Q: The target is an aromatic ring hydroxylase from Candidatus Magasanikbacteria, possibly one domain of it: MKNIPNKEQIIERLETIIDPELSIDIYTMGLIYDIQILNKNDVKVIMTFTTPTCPVGPMLIGEVEKEIKVLGFKNVEVEITFEPMWTPPTELRVALGI

The starting minibinder is: SQMEYYGRMLKKFGNDPKLKREFDKFAVAYEKAKRTGDEEDIEELKDAWDDLATVVKEVARRKGKAKILTKARRFIKMLKIMIKRLEKKRNQ

A model of the two together, with the target as the first chain:
């Protein structure tokens, strides 16, 4: 198959990764800031955590790498940033009552 | 309120009268379940969610755009999160 998986397919994979604190997937939580498909083999993900000291951070990074590789990408770079600091998306805040 | 917010979001899927009818039904069921916490009211709310989700997906599919389908899935997911929070409070 010569078709490069698209951004929507990557998002679908990320929606399977559950943040254990809120039991909501990391994409719905707004933890993914950017997805960059560099070529057929390489993807860069810019993401964050709910706090800079997130104890499950390394696990989540590993799951992101794993799920994107399931689509056939060979190299996945995960960049963690807190610029901006995470805030829940408005619709999620409303659903949670916060 | 939560229902006012999602009522405004619903308009992004158009003015189909089935959408408004099913959303209003969900909103009534939600406020009742929130007030009572009763298992029967939460079950009725889940049924209302199923009916609304069906109509939202149907309308979004008719529009034929991937972005609208994505927004539809997210919309019904947010309402399901609200139900799960009521269930969590009942089980505490």
């Amino acid at each position: 198959m010569k078709n490069i998986p698209n951004k929507e397919q990557i998002i679908e994979r990320l929606e399977t990764i559950i943040d254990p604190e809120l039991s909501i997937d990391i994409y719905t939580m707004g933890l993914i800031y950017d997805i960059q498909i560099l070529n057929k083999n390489d993807v860069k993900v810019i993401m964050t955590f709910t706090t800079p000291t997130c104890p499950v951070g390394p696990m989540l990074i590993g799951e992101v790498e794993k799920e994107i590789k399931v689509l056939g990408f060979k190299n996945v770079e995960v960049e963690i940033t807190f610029e901006p600091m995470w805030t829940p998306p408005t619709e999620l805040r409303v659903a949670l009552g916060i | 309120s939560q229902m006012e917010y999602y009522g405004r979001m619903l308009k992004k899927f158009g003015n189909d009268p089935k959408l408004k009818r099913e959303f209003d039904k969900f909103a009534v069921a939600y406020e009742k379940a929130k007030r009572t916490g009763d298992e029967e009211d939460i079950e009725e709310l889940k049924d209302a969610w199923d009916d609304l989700a069906t109509v939202v997906k149907e309308v979004a599919r008719r529009k034929g755009k991937a972005k609208i389908l994505t927004k539809a899935r997210r919309f019904i997911k947010m309402l399901k999160i609200m139900i799960k929070r009521l269930e969590k409070k009942r089980n505490q």

A: Every structure and binding outcome here is predicted rather than measured.

Q: What do Arg74Met, Lys77Ala and Arg85Asp do to the binder?

A: They bring a large predicted loss, so the start remains the incumbent. There, Arg74 and Lys77 form salt bridges with target Glu91 and Asp25, respectively, and Arg85 hydrogen-bonds to the backbone of target Leu96. The variant cannot be placed reliably. Losing so much positive charge probably suits this acidic surface poorly.

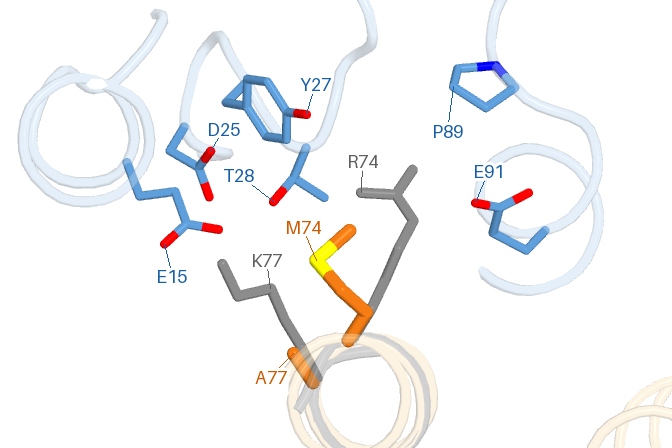
Arg74Met and Lys77Ala are overlaid on the earlier pose, with old side chains gray, new ones orange, and target residues including Asp25, Thr28 and Glu91 blue. These views use one predicted model apiece and draw its polar contacts as dashes; the text follows the consensus of the predictions, so the two can differ.

Q: How about Tyr5Phe with Thr70Ile?

A: Predicted affinity is about the same, and neither is kept. Phe5 lies against target Thr90, Glu91 and Val94 as tyrosine does, suggesting the hydroxyl is dispensable here. Ile70 adds a contact with target Glu8.

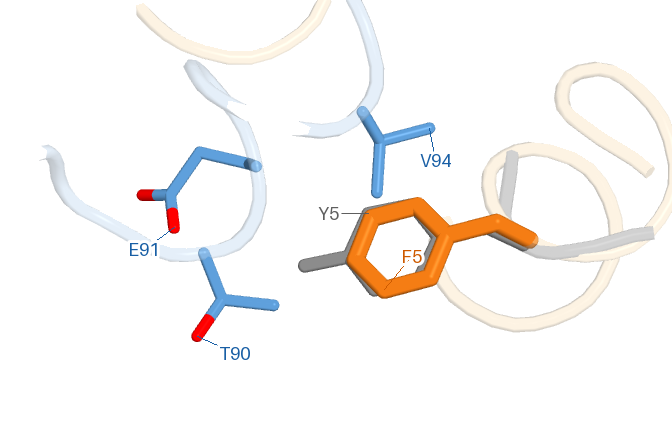
Tyr5Phe is shown with target Thr90, Glu91 and Val94.

Q: And Met78Arg with Arg85Val?

A: Predicted binding is much weaker. Met78, on helix 4, nestles against target Glu91, Leu92 and Ala95, while the variant has no dependable pose. A charge may fit badly in that largely nonpolar patch, though replacing Arg85 could also contribute.

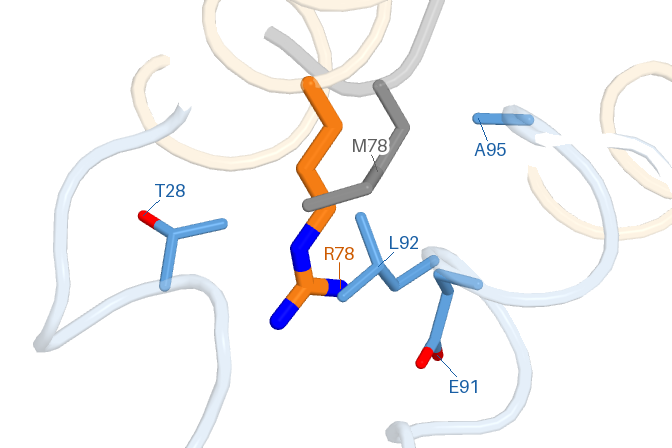
Met78Arg appears with target Glu91, Leu92 and Ala95.

Q: What comes of Arg74Tyr and Lys77Arg?

A: This is expected to be a far weaker binder. Tyr74 still touches target Thr28 and Glu91, but without arginine's hydrogen bond and salt bridge. Arg77 pairs with target Glu15 and leaves target Asp25 and Thr28, so keeping a charge need not keep its partners.

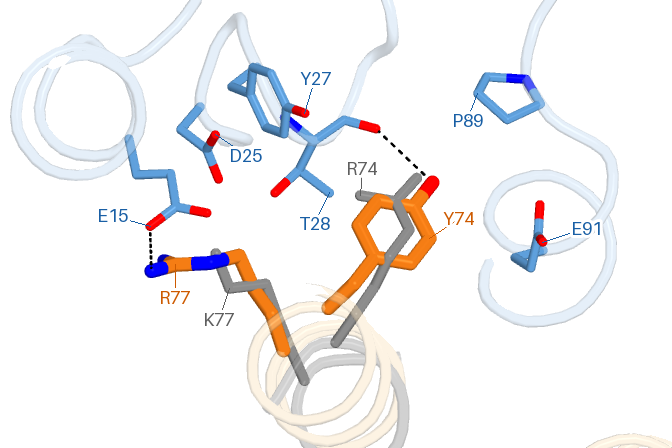
Arg74Tyr and Lys77Arg are drawn with target Glu15, Asp25, Thr28 and Glu91.

Q: What about Gln2Ser, Tyr6Phe and Met78Leu?

A: Predicted affinity is higher, and this variant becomes the incumbent. On helix 1, Ser2 and Phe6 give up hydrogen bonds to the target backbone, with Phe6 resting against target Val94 and Ala95. Leu78 keeps methionine's partners. Elsewhere, binder Arg73 gains a salt bridge to target Glu12 and Ile81 reaches target Leu96, while Lys77 loses its hydrogen bond to target Thr28. Better nonpolar fit may outweigh the lost bonds, but no single change can take the credit.

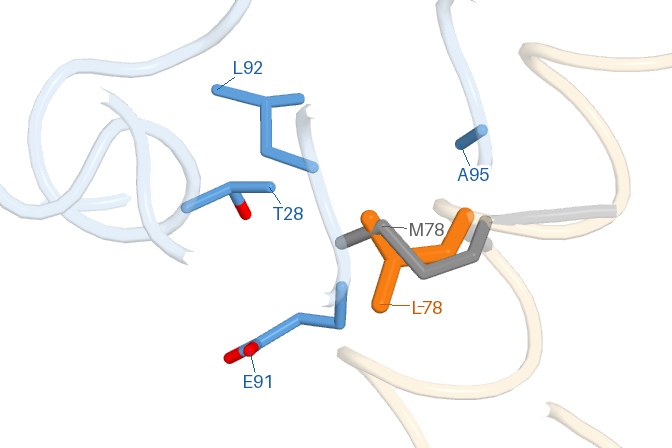
Met78Leu is shown with target Thr28, Glu91, Leu92 and Ala95.

Q: How do Ala66Ile, Lys77Glu and Ile81Val fare?

A: The predicted loss is large. Ile66 and Val81 retain their predecessors' contacts, but Glu77 forfeits salt bridges to target Glu15 and Asp25. Putting an acid near those acids is the likeliest cause.

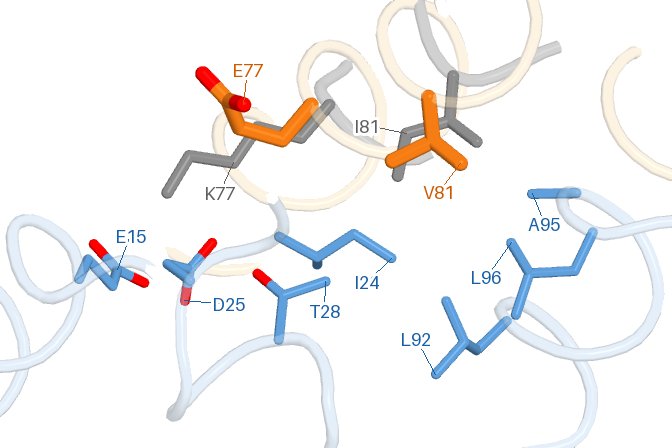
Ile81Val and Lys77Glu appear with target Glu15, Ile24, Asp25 and Leu96.

Q: And Phe6Tyr with Arg73Ile?

A: Predicted affinity is much lower. Tyr6 regains hydrogen bonds to the backbone of target Glu91 and Ala95, but Ile73 loses arginine's salt bridges to target Glu12 and Glu15. Binder Ala66 and Arg74 also shed contacts, suggesting a looser hold by helix 4.

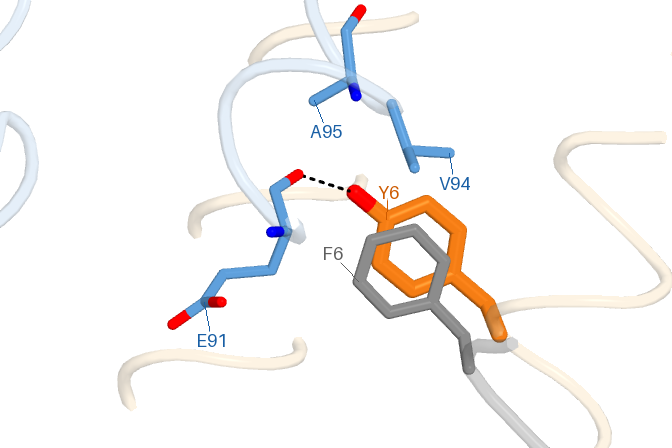
Phe6Tyr is drawn with target Glu91, Val94 and Ala95.

Q: What do Lys84Arg and Arg85Gln do?

A: They give a predicted gain, and both carry forward. Lys84 has no lasting contact, whereas Arg84 hydrogen-bonds to the backbone of target Ser23, in a loop. Gln85 stays against target Leu96 without arginine's backbone bonds. The longer reach at 84 may help, though the two changes are not separated.

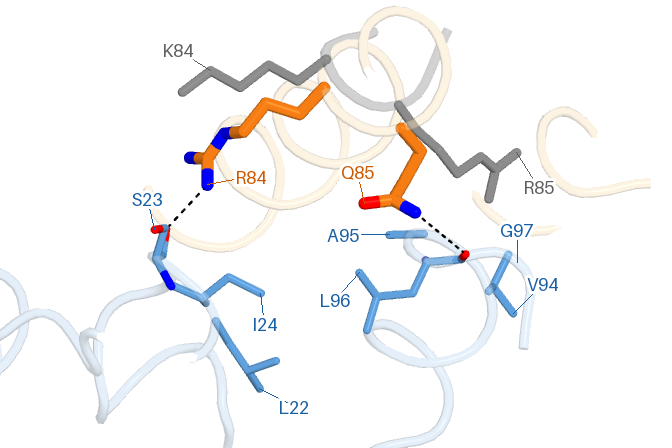
Lys84Arg and Arg85Gln are shown with target Ser23, Ala95 and Leu96.

Q: What about Ala66Glu alone?

A: Predicted binding is essentially unchanged, so Ala66 stays. Glu66 adds a hydrogen bond to target Asn6 but brings its charge close to target Glu8. The effects may cancel.

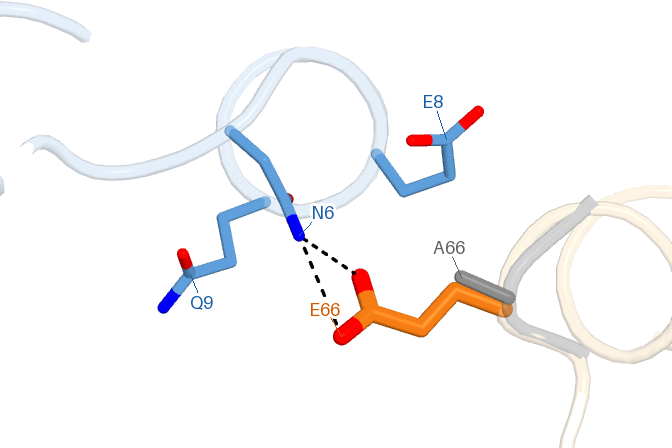
Ala66Glu appears with target Asn6, Glu8 and Gln9.

Q: And Ser2Gln, Glu43Gln and Lys71Glu?

A: Predicted affinity holds level, and the incumbent stands. Ser2 only grazes target Val94, while Gln2 rests against it and bonds to its backbone, with no evident net benefit. Binder positions 43 and 71 make no lasting contact either way.

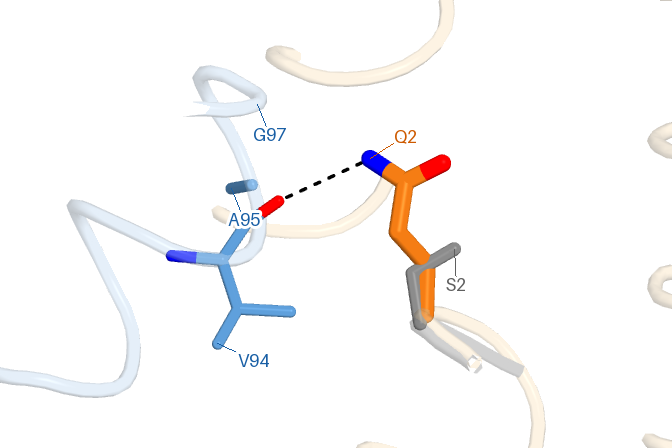
Ser2Gln is drawn with target Val94, Ala95 and Gly97.

Q: What if Ala66Glu comes with Thr70Ile?

A: There is no clear predicted gain or loss, and neither is kept. Thr70 touches target Tyr27; Ile70 also reaches target Glu8 and Ile11. Glu66 adds contact with target Lys7 and a backbone bond to target Glu8. Extra contact in this region seems to buy little.

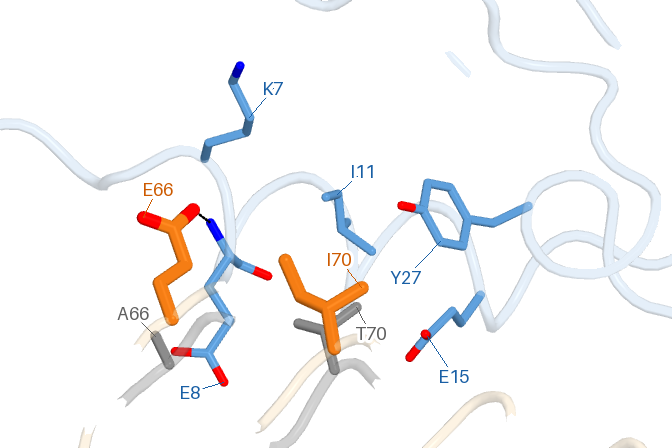
Thr70Ile and Ala66Glu are shown with target Lys7, Glu8, Ile11 and Tyr27.

Q: How about Lys67Asn and Arg73Ser?

A: Predicted binding is far weaker. Lys67 has only a glancing contact with target Glu8 to lose. Ser73, however, gives up the salt bridges to target Glu12 and Glu15, and binder Lys77 loses its bridge to the latter. As with isoleucine, removing the long cation at 73 is the probable cause.

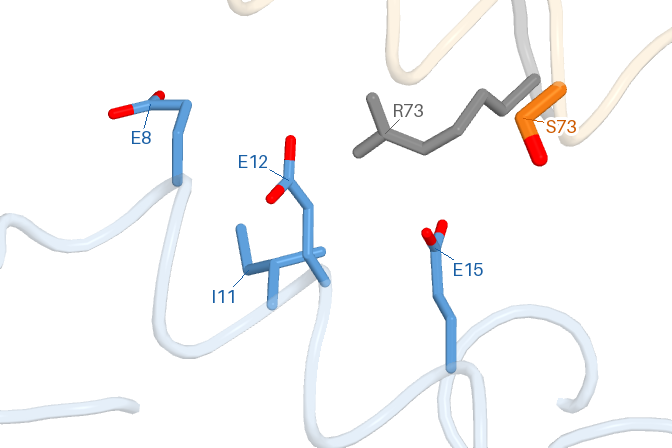
Arg73Ser appears with target Glu8, Ile11, Glu12 and Glu15.

Q: What does Leu69Arg do?

A: It leaves predicted affinity about where it is, and is not kept. Neither side chain engages the target consistently.

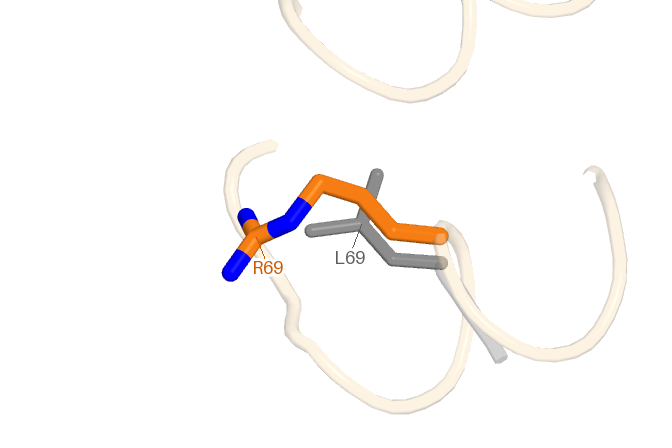
Leu69Arg is shown with no target residue near enough to draw.

Q: And Tyr5Glu with Leu78Arg?

A: That is a large predicted loss. The incumbent's Tyr5 and Leu78 cover the target helix from Thr90 to Ala95, and the variant finds no convincing placement. Charged replacements probably suit this surface poorly, echoing the earlier arginine at 78.

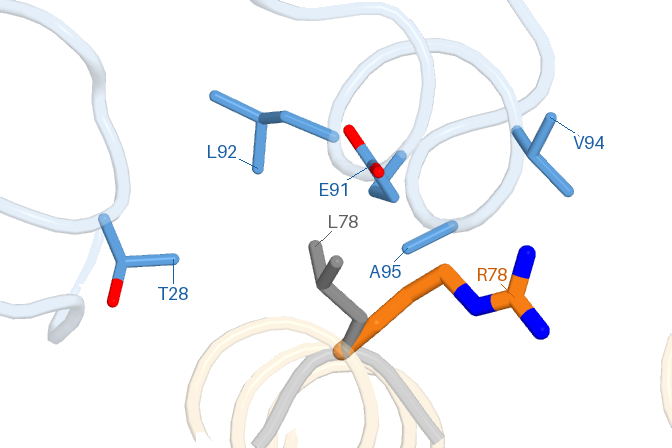
Leu78Arg is drawn with target Glu91, Leu92 and Ala95.

Q: What about Gln85Tyr?

A: Predicted affinity is much lower. Gln85 sits against target Leu96, which tyrosine only brushes. Binder Leu78 and Ile81 both lose target Ala95, and Ile81 also loses target Leu96, so the bulky ring may pry the neighboring interface apart.

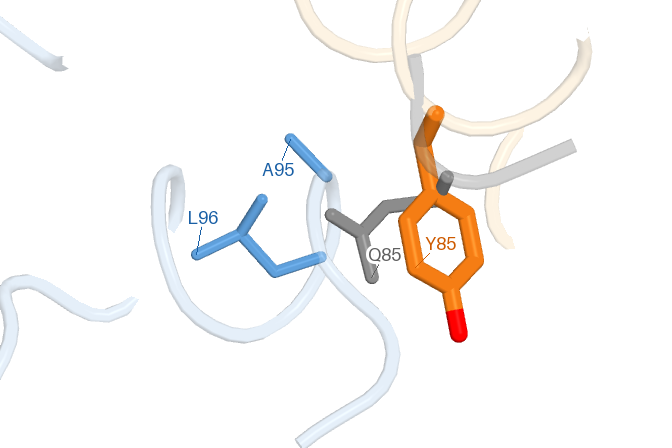
Gln85Tyr appears with target Ala95 and Leu96.

Q: And Arg74Val?

A: It is expected to be a stronger binder, and becomes the incumbent. Valine trades arginine's salt bridge to target Glu91 and backbone bond to target Thr28 for contact with target Tyr27. Binder Met9 now meets target Glu91, while Lys77 hydrogen-bonds to target Thr28 and Leu78 touches it. A compact nonpolar side chain may let its neighbors settle closer.

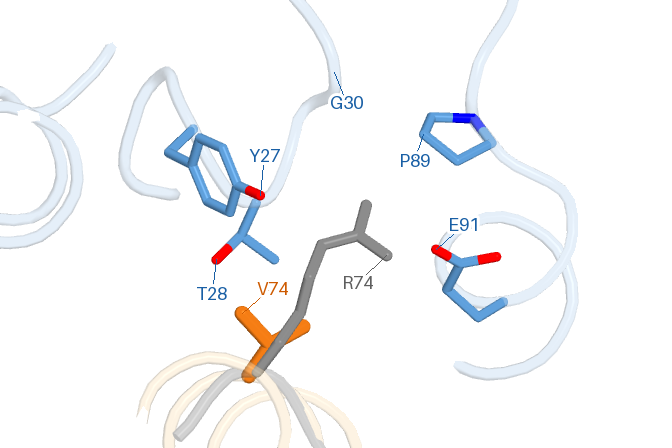
Arg74Val is shown with target Tyr27, Thr28 and Glu91.

Q: What comes of Tyr5Phe, Asp38Ser and Leu69Arg?

A: Predicted binding is much weaker. Phe5 keeps tyrosine's contacts, the binder's loop position 38 stays out of contact, and Arg69 gains a salt bridge to target Glu8. Lys77 loses its hydrogen bond to target Thr28, but the contacts do not explain so large a drop.

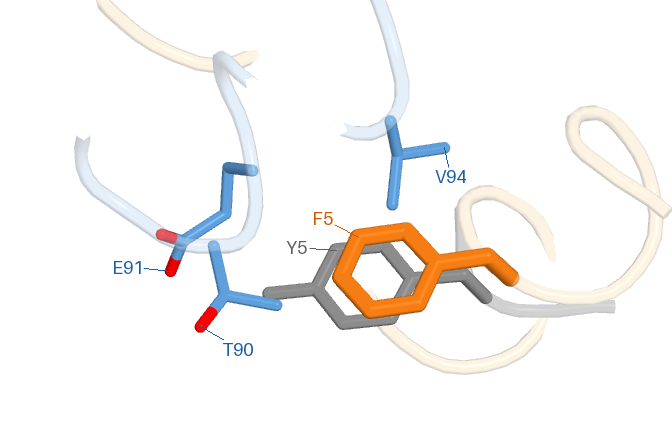
Tyr5Phe is drawn with target Thr90, Glu91 and Val94.

Q: How about Tyr5Thr and Phe6Leu?

A: The pair gives a large predicted loss. Both original rings lean on target Val94, and without them the pose is uncertain. Smaller side chains probably cover that helix less well.

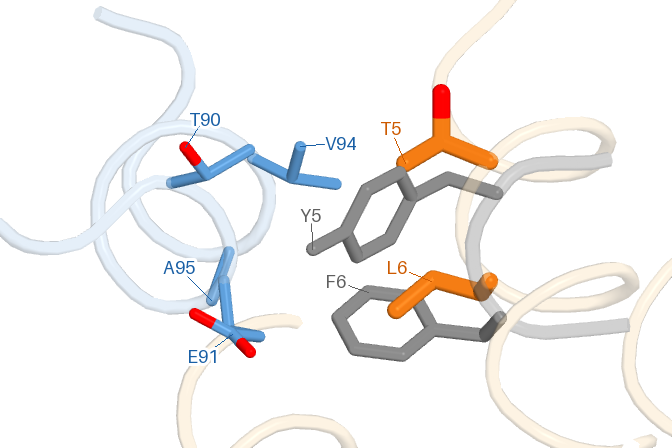
Tyr5Thr and Phe6Leu appear with target Thr90, Glu91, Val94 and Ala95.

Q: And Ser2Gln, Tyr5Phe and Thr70Ile?

A: Predicted affinity is far lower. The incumbent's Tyr5 meets target Thr90, Glu91 and Val94, and Thr70 meets target Tyr27, but the variant has no trustworthy pose to compare. Each change appears in an earlier neutral variant, so the cause is unclear; tolerance may depend on the surrounding sequence.

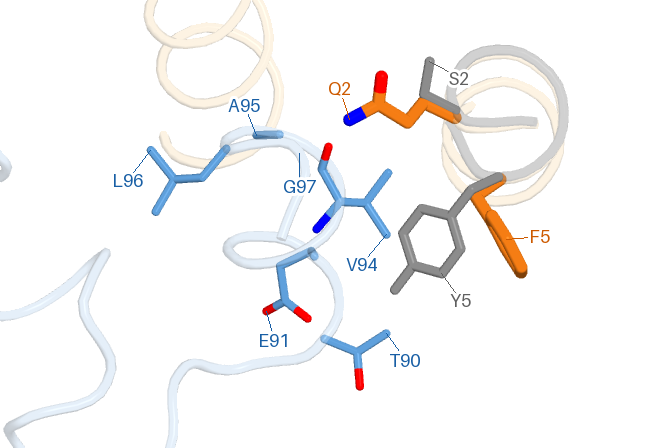
Tyr5Phe and Ser2Gln are overlaid on the earlier pose with target Thr90, Glu91, Val94 and Ala95.

Q: Which design is best overall?

A: The incumbent carrying Gln2Ser, Tyr6Phe, Arg74Val, Met78Leu, Lys84Arg and Arg85Gln has a confidently modelled interface and much stronger predicted binding than the start. Its sequence is: SSMEYFGRMLKKFGNDPKLKREFDKFAVAYEKAKRTGDEEDIEELKDAWDDLATVVKEVARRKGKAKILTKARVFIKLLKIMIRQLEKKRNQ

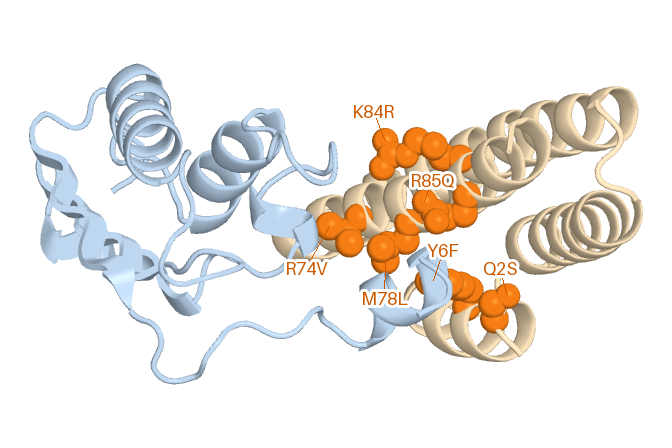
The final complex shows the target in pale blue and the binder in pale orange, with side chains that differ from the start as orange spheres.

Q: What does this target want from a binder?

A: The predictions favor a nonpolar center flanked by well-placed positive charges. On helix 1, aromatic Tyr5 and Phe6 cover the target helix around Val94. On helix 4, Leu78, Ile81 and Met82 gather around target Ala95, and compact Val74 meets target Tyr27. Binder Arg73 and Lys77 face target Glu12, Glu15 and Asp25, while Arg84 and Gln85 hydrogen-bond to the target backbone at Ser23 and Leu96 in the final model.

They disfavor arginine at binder position 78, tyrosine at 85, smaller replacements for the rings at 5 and 6, and replacing Arg73 or Lys77, though of these only Gln85Tyr is tested alone. Extra contacts from binder positions 2, 66 and 70 bring no clear predicted gain.